Sequence edits to an antibody Fv modelled against the exonuclease VII small subunit

The starting design was an antibody Fv that sat against a largely acidic helix and the following loop of the exodeoxyribonuclease 7 small subunit from an Ignavibacteria bacterium. All structures were computed, and the effect of each edit was inferred from the predicted interface rather than measured. Residues are numbered sequentially along each chain, not by an antibody scheme.

Target sequence: MAKNKSSFEKDFERLEEIALKLESGDITLEEALKLFEEGVNLSKKLIETLNQAELKVNQLRKELNGMIKKTKFEDNLDKEQ

Starting design: VH: EVQLQQPGPVLVKPGPSVKISCKASGFSLTKSFIHWVKQSHGKSLEWIGLVYPRRGRTYYNQQFKGKATLTVDTSSSTAYMDLNSLTSEDSAVYYCTRNLGFRDSDGVWGTGTTVTVSS VL: QIVLTQSPALMAASPGEKVTITCSVSSSVSSSYLHWYQQKSETSPKPWIYGASNLASGVPVRFSGSGSGTSYSLTISSMEAEDAATYYCQQSNSWPLTFGGGTKLEIK

Computed backbone of the complex, before any changes:
């Protein structure tokens, strides 16, 4: 059984918890503002993680495409020569 | 008037599973957070998780993921907890409770179900 | 996870004595999410104090709660025989919800 959660999973779970507390209506305005601020900060952190994952996927796609083009170029060079 | 009714004691063998009911009366199960709590003999209370039927969401204490499954049947106003792969360590009193730990909680607890797992 | 440590684990008091039970929290929590329960033998826990200092319905006024941050207490101004029970603190500030180990209070 996995015992440790990633930072992403922990932050997402906390965001879900905050959402439930805000939905419950069993909080003061001061507490709601504190929870909302925490939620916004967590959302920013989660979005940045997703952006970094997207950048990595795009980099790997470029590397793969580069390998494909290099292979075709080498094949064509051999034929021309 | 507002009640959470649980079955009486159950005796089960190690290995299979047991499903414990928690029947709500006097309030809307769909609009409530239903929590489950384990109390081992001579030990503190442990939060198992919650189900929130309005959103169809269930959240577990990491220690109980894979051990407990929490469900709700809204048509019968009953919440359920299924404990699988029973061992003697699962012997405890299990409670359901409504809106555990809300700052203005009405504090409704089920009557408790003692589960005894014996070889 | 947030660990709650209750002190003492076991105590006894004579009728009329002042009783104080403490709950130490491993990281600061909002007092709105620190609660106390009373449990007598063979029964479900009963809500006793919610949000650190608010008495649940039916709780005698001799009970009080206080604290903030990492330190909370439950006080009985004058012990009565019916107060013999186990008391648990509980936090709902953050998942997983956690309980203290309990304080068993006996009457002398």
């Amino acid at each position: 059984m996995a015992k440790n959660k990633s930072s992403f999973e922990k932050d997402f779970e906390r965001l879900e918890e905050i959402a439930l507390k805000l939905e419950s209506g069993d909080i003061t305005l001061e507490e709601a503002l504190k929870l909302f601020e925490e939620g916004v900060n967590l959302s920013k952190k989660l979005i940045e993680t997703l952006n970094q994952a997207e950048l990595k996927v795009n980099q790997l796609r470029k590397e793969l495409n580069g390998m494909i083009k290099k292979t075709k170029f080498e094949d064509n060079l051999d034929k021309e020569q | 008037e507002v009640q959470l009714q649980q079955p009486g004691p159950v005796l089960v063998k190690p290995g299979p599973s047991v499903k414990i009911s928690c029947k709500a009366s006097g309030f809307s199960l769909t609009k409530s957070f239903i929590h489950w709590v384990k109390q081992s003999h001579g030990k503190s209370l442990e939060w198992i998780g919650l189900v929130y039927p309005r959103r169809g969401r269930t959240y577990y204490n990491q220690q109980f993921k894979g051990k407990a499954t929490l469900t709700v049947d809204t048509s019968s106003s009953t919440a359920y907890m299924d404990l699988n792969s029973l061992t003697s360590e699962d012997s405890a009193v299990y409670y359901c409770t409504r809106n555990l730990g809300f700052r203005d909680s009405d504090g409704v607890w089920g009557t408790g179900t003692t589960v005894t797992v014996s070889s | 996870q947030i660990v709650l440590t209750q002190s003492p684990a076991l105590m006894a008091a004579s009728p009329g004595e002042k009783v104080t039970i403490t709950c130490s929290v491993s990281s600061s929590v909002s007092s709105s999410y620190l609660h106390w329960y009373q449990q007598k033998s063979e029964t479900s826990p009963k809500p006793w104090i919610y949000g650190a200092s608010n008495l649940a319905s039916g709780v005698p006024v001799r009970f009080s709660g206080s604290g903030s941050g990492t330190s909370y207490s439950l006080t009985i101004s004058s012990m009565e025989a019916e107060d013999a029970a186990t008391y648990y603190c509980q936090q709902s500030n953050s998942w997983p919800l956690t309980f203290g180990g309990g304080t068993k209070l006996e009457i002398k």

Heavy-chain F33, Y52 and Y59 and light-chain W95 gathered around target L20, with W95 also reaching target E13 and E17. Heavy-chain R54 and R55 formed salt bridges with target E23, and heavy-chain R57 with target E16. In CDR-H3, F102 rested on target S24 and R103 engaged target D26. Light-chain Y33, S92 and N93 met target K21, with N93 also bonding to target R14. This design served as the current lead at the outset.

Light-chain S30→A removed a CDR-L1 hydroxyl that hydrogen-bonded to target E31. Binding was predicted to be on par with that of the current lead, which was retained. The alanine made no lasting contact, and the salt bridge from heavy-chain R103 to target D26 also lapsed, suggesting that neither interaction was essential.

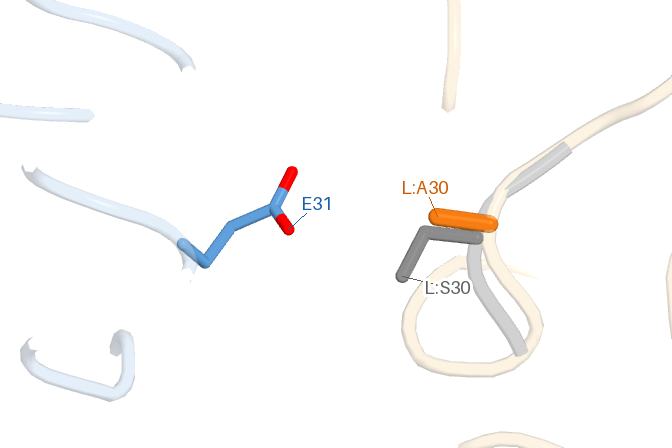
Light-chain S30→A beside target E31, with the old side chain in gray, the new one in orange and the target in blue. Throughout, dashed lines are the polar contacts of just the one model drawn; the discussion ignores those that don't recur across predictions.

Heavy-chain R103→Y replaced the arginine that held target D26 through packing, a salt bridge and a backbone hydrogen bond. The likely result was much worse binding, and the edit was dropped. The variant could not be placed reliably on the target. A rigid, neutral ring may fit this acidic loop poorly.

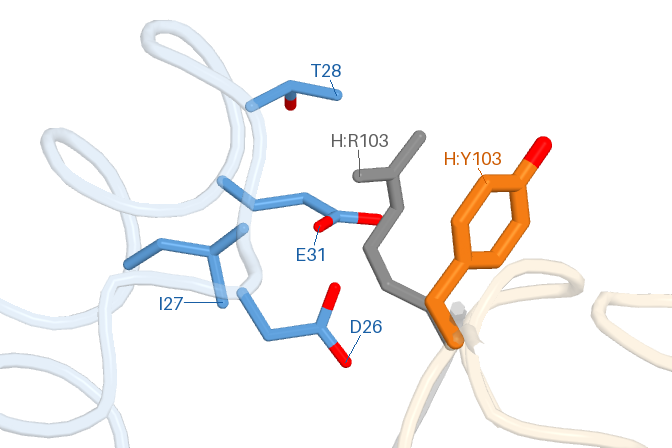
Heavy-chain R103→Y laid onto the earlier design's pose, with target D26, I27, T28 and E31.

Light-chain S92→K changed a CDR-L3 residue that shared a backbone hydrogen bond with target K21. The edit improved predicted binding, and this variant became the current lead. The lysine kept that bond. Heavy-chain F102 left target S24 and gained a backbone hydrogen bond to target D26, while heavy-chain Y52 lost touch with target E23. Added positive charge may suit so acidic a target, but the lysine formed no salt bridge, and the contacts did not clearly explain the gain.

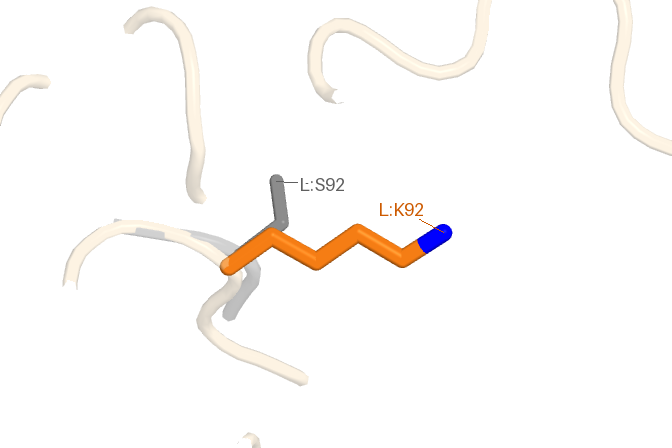
Light-chain S92→K, with no target residue near enough to be drawn.

The next variant combined heavy-chain G101→R + light-chain W95→L + light-chain L97→K. G101 had grazed target S24 and D26, W95 had lain across target E13, E16, E17 and L20, and L97 had no regular partner. The variant was predicted to bind far worse and was set aside. No dependable pose emerged. Loss of the broad tryptophan ring was a plausible cause, but could not be separated from the other edits.

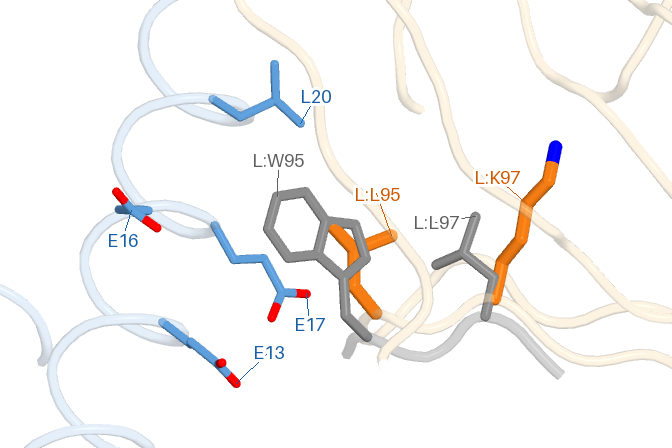
Light-chain W95→L + L97→K, with target E13, E16, E17 and L20.

Heavy-chain R103→N put a short, neutral amide in place of the arginine paired with target D26. Carrying it, the Fv was expected to attach far less firmly, so the current lead stood. The asparagine did not engage the target, and heavy-chain F102 lost its contacts with target K21 and D26, although heavy-chain Y52 regained target E23. In this sequence background, the arginine appeared to help hold CDR-H3 in place.

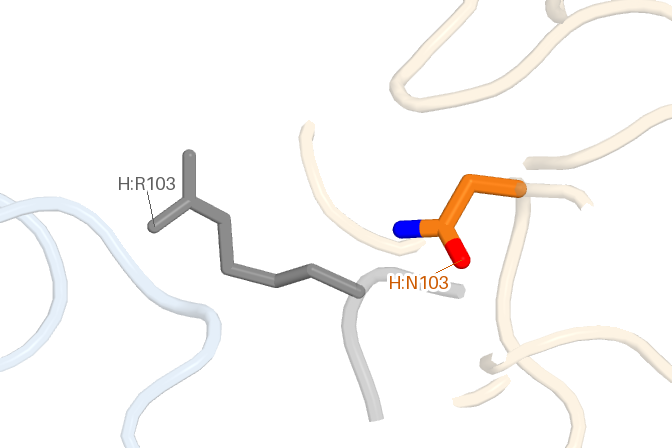
Heavy-chain R103→N, with the earlier binder laid onto the new pose and no target residue within drawing range.

Heavy-chain L100→N altered a CDR-H3 leucine that only brushed target S24. Modelled binding was weaker than that of the current lead, and the edit was not kept. The asparagine found no steady partner. Heavy-chain F33 came away from target S24, heavy-chain Y52 returned to target E23, and heavy-chain R103 traded its salt bridge for a hydrogen bond to the backbone of target D26. The leucine may have mattered more for loop shape than for contact.

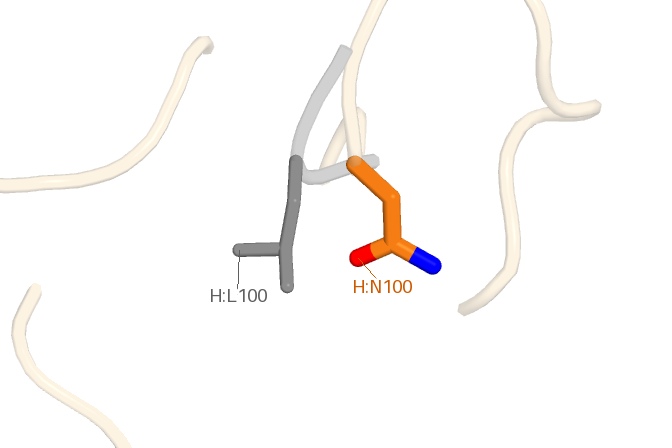
Heavy-chain L100→N, shown without target residues because none lay close enough.

Heavy-chain R55→T shortened a CDR-H2 residue that packed against target E23 and formed a salt bridge with it. The prediction was much poorer binding, leaving the current lead in place. Threonine did not reach the target, and the renewed contact of heavy-chain Y52 with E23 did not compensate. Hydrogen bonds from CDR-H3 to target D26 and from light-chain S30 to target E31 also vanished. A long, positive side chain here probably steadied the whole pose.

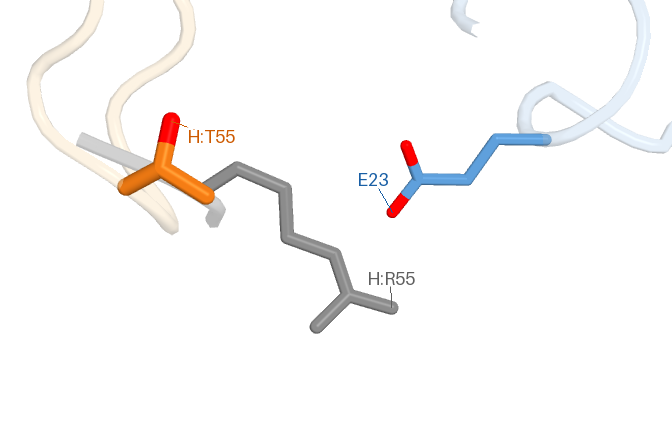
Heavy-chain R55→T next to target E23.

Heavy-chain Y59→F took the hydroxyl off a ring lying against target E16 and L20. This did essentially nothing to predicted binding, and the tyrosine was retained. Phenylalanine packed on the same residues, while heavy-chain Y52 recovered target E23 and heavy-chain F102 lost its bond to target D26. The ring, rather than the hydroxyl, seemed to do the work.

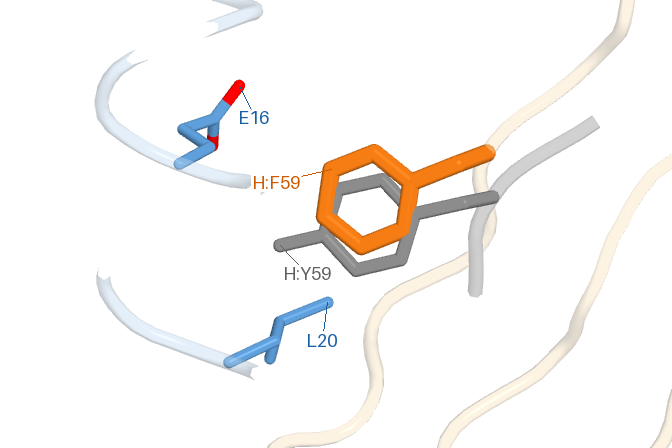
Heavy-chain Y59→F with target E16 and L20.

Heavy-chain G101→L + heavy-chain R103→E + light-chain S30→A changed the glycine near target S24 and D26, the arginine on D26 and the serine bonded to target E31. The variant was computed to bind far worse and was discarded. Its position on the target was unresolved. The alanine had been tolerated in the starting design, so suspicion fell on the heavy-chain edits, particularly a glutamate that could repel target D26.

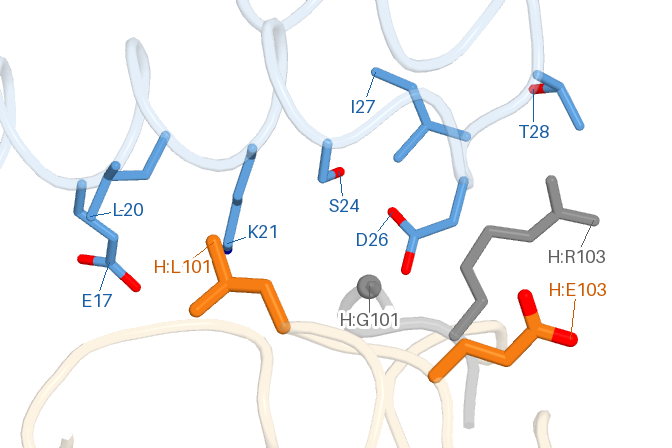
Heavy-chain G101→L + R103→E, with target residues including S24, D26, I27 and T28.

Heavy-chain Y52→V + light-chain Y33→Q + light-chain K92→D replaced a ring on target L20, a ring on target K21 and E31, and the lysine with a backbone bond to K21. With these edits, the Fv was expected to hold the target much less firmly, and none was carried forward. No credible pose was found. Both lost aromatic packing and added negative charge could have contributed.

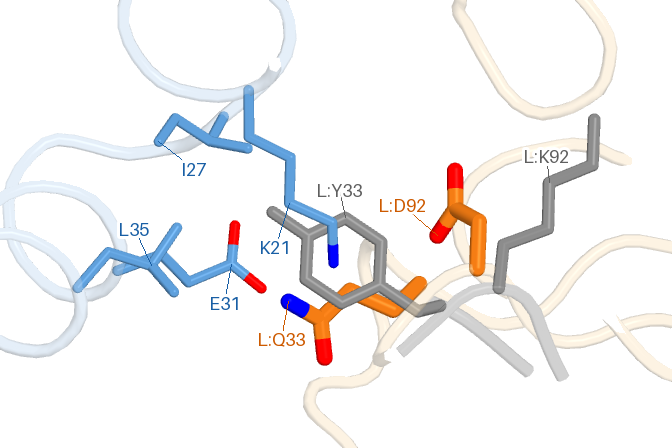
Light-chain Y33→Q + K92→D, with target K21, I27, E31 and L35.

Heavy-chain G101→L, on its own, added a side chain where glycine had skimmed target S24 and D26. Predicted binding was weaker than that of the current lead, so the glycine stayed. The leucine packed on D26, but heavy-chain R103 exchanged its salt bridge for a bond to that residue's backbone. Heavy-chain F33 lost target S24, and light-chain S30 lost target E31. Bulk here probably crowded the loop or restricted its backbone.

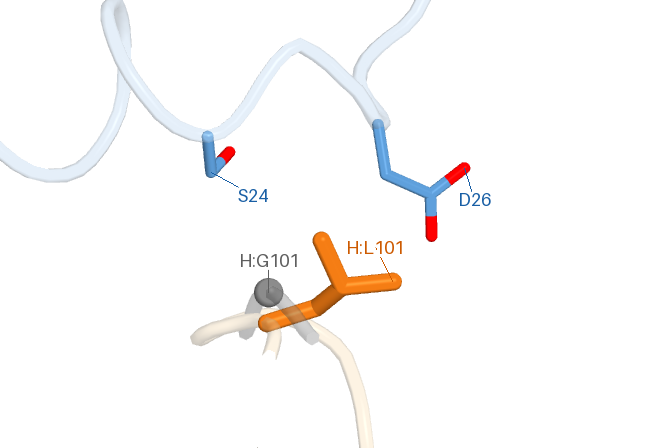
Heavy-chain G101→L beside target S24 and D26.

Light-chain Y33→I substituted a branched aliphatic side chain for the ring that packed on target K21 and E31. The model pointed to far worse binding, and the edit was rejected. The variant had no well-defined pose. A flat ring can lie along the hydrocarbon stems of lysine and glutamate, which the shorter isoleucine probably could not span.

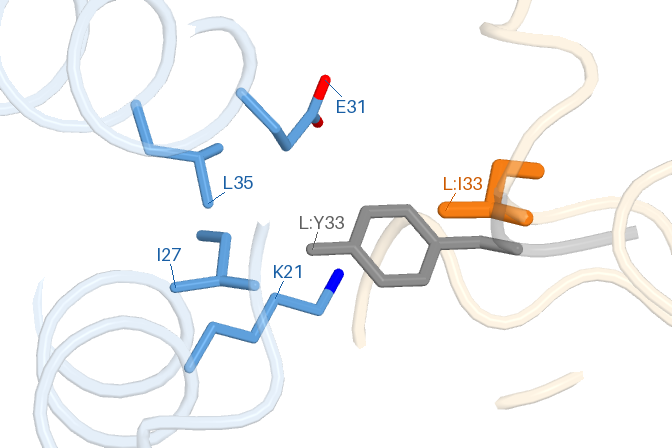
Light-chain Y33→I laid onto the earlier design's pose, with target K21, I27, E31 and L35.

Heavy-chain Y52→F + heavy-chain R103→S + light-chain W95→N altered residues contacting target L20, target D26 and the helix from target E13 to L20, respectively. Together they greatly reduced predicted binding, and the current lead was unchanged. The complex could not be modelled with confidence. Giving up the tryptophan's packing and the arginine's reach at once may have been too costly, though no edit was isolated.

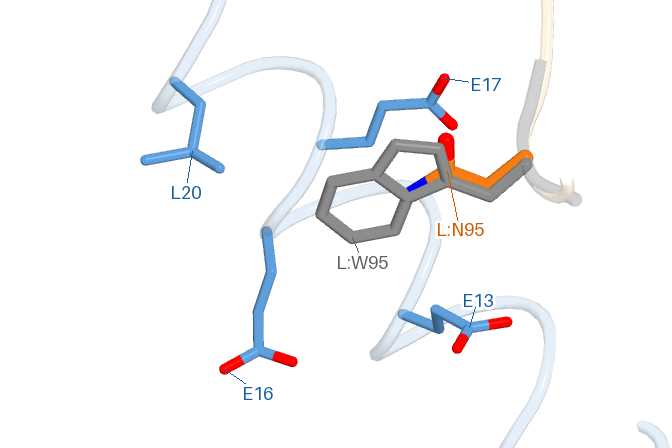
Light-chain W95→N laid onto the earlier design's pose, with target E13, E16, E17 and L20.

In heavy-chain R55→N + heavy-chain F102→L + light-chain N93→V, the original residues had paired with target E23, contacted target L20, K21 and D26, and made backbone hydrogen bonds with target R14 and K21, respectively. The variant was predicted to bind much worse and was not pursued. Its placement was uncertain. Removing R55 had already been costly and might account for this, leaving the other edits' effects unknown.

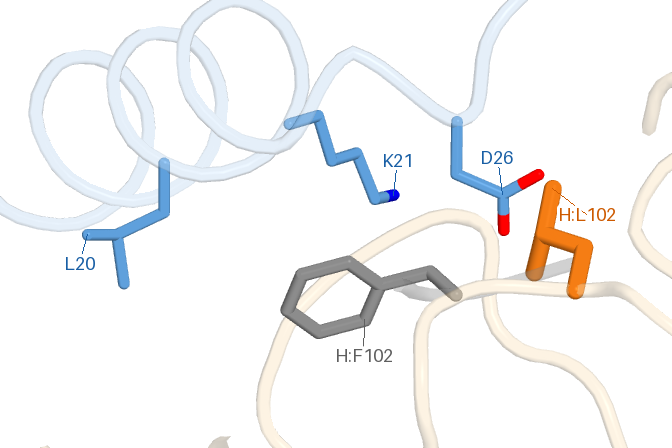
Heavy-chain F102→L laid onto the earlier design's pose, with target L20, K21 and D26.

Heavy-chain L100→N + heavy-chain R103→N + light-chain S32→F changed the leucine at the edge of target S24, the arginine on target D26 and a CDR-L1 serine with no stable contact. Carrying these edits, the Fv was expected to attach more firmly, and it became the current lead. F32 packed on target I27, T28 and E31. N100 made a backbone-to-backbone hydrogen bond with target G25, and N103 kept the packing and backbone bond with D26. Light-chain Y33 and heavy-chain Y52 gained hydrogen bonds to target E31 and E23, respectively. Each asparagine had been unfavorable alone, so the new ring may have supported an arrangement that suited them. It was never tried alone, however, and the gain belonged to the combination.

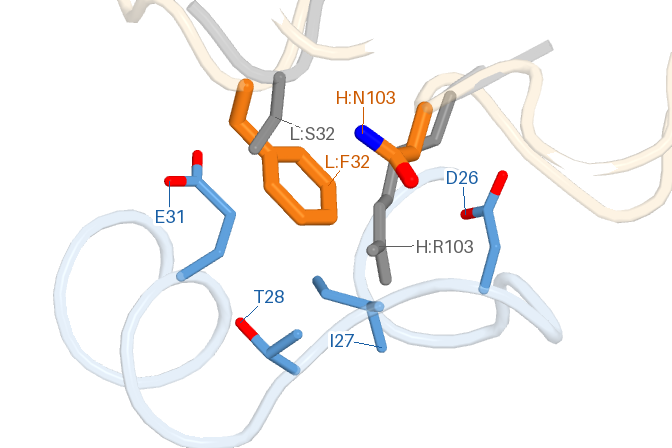
Heavy-chain R103→N + light-chain S32→F, with target D26, I27, T28 and E31.

Heavy-chain F33→N made a polar residue of the CDR-H1 ring resting on target L20. Predicted binding was far weaker than that of the current lead, and the phenylalanine was kept. The asparagine made no persistent contact. Heavy-chain Y59 left L20 and hydrogen-bonded to target E16, while heavy-chain N100 and D104 lost their bonds to target G25 and D26. The ring probably both covered the leucine and helped position CDR-H3.

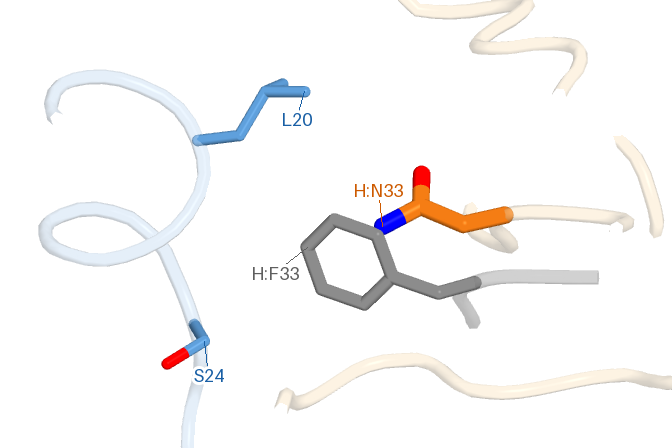
Heavy-chain F33→N with target L20 and S24.

The best design overall carried heavy-chain L100→N + R103→N and light-chain S32→F + S92→K. Its predicted binding was far better than that of the starting design, although confidence in the modelled interface was only moderate.

Final design: VH: EVQLQQPGPVLVKPGPSVKISCKASGFSLTKSFIHWVKQSHGKSLEWIGLVYPRRGRTYYNQQFKGKATLTVDTSSSTAYMDLNSLTSEDSAVYYCTRNNGFNDSDGVWGTGTTVTVSS VL: QIVLTQSPALMAASPGEKVTITCSVSSSVSSFYLHWYQQKSETSPKPWIYGASNLASGVPVRFSGSGSGTSYSLTISSMEAEDAATYYCQQKNSWPLTFGGGTKLEIK

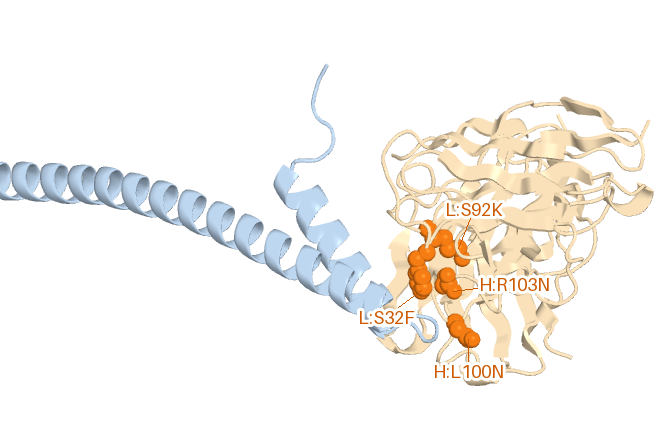
The final complex, with the target in pale blue, the Fv in pale orange and side chains that differ from the start as orange spheres.

Against this target, the predictions favored aromatic cover for the helix and positive charge at its acidic edge. Target L20 was surrounded by heavy-chain F33, Y52 and Y59 and light-chain W95. The clearest evidence was for a ring at heavy-chain 33, and either tyrosine or phenylalanine served at heavy-chain 59. Target E23 called for the long, positive heavy-chain R55, and target K21 and E31 for the ring of light-chain Y33. Lysine was preferred to serine at light-chain 92, whereas the hydroxyl of light-chain S30 appeared dispensable.

At the target loop from G25 to T28, the predictions favored backbone hydrogen bonds from CDR-H3, with glycine at heavy-chain 101. Heavy-chain 103 did best as arginine, except when asparagines at heavy-chain 100 and 103 came together with phenylalanine at light-chain 32. The changes to avoid were either asparagine alone, bulk at heavy-chain 101, tyrosine at heavy-chain 103, loss of R55, and loss of the ring at position 33 of either chain. Replacing light-chain W95 or adding acidic residues also fared poorly, though only ever in combination with other edits.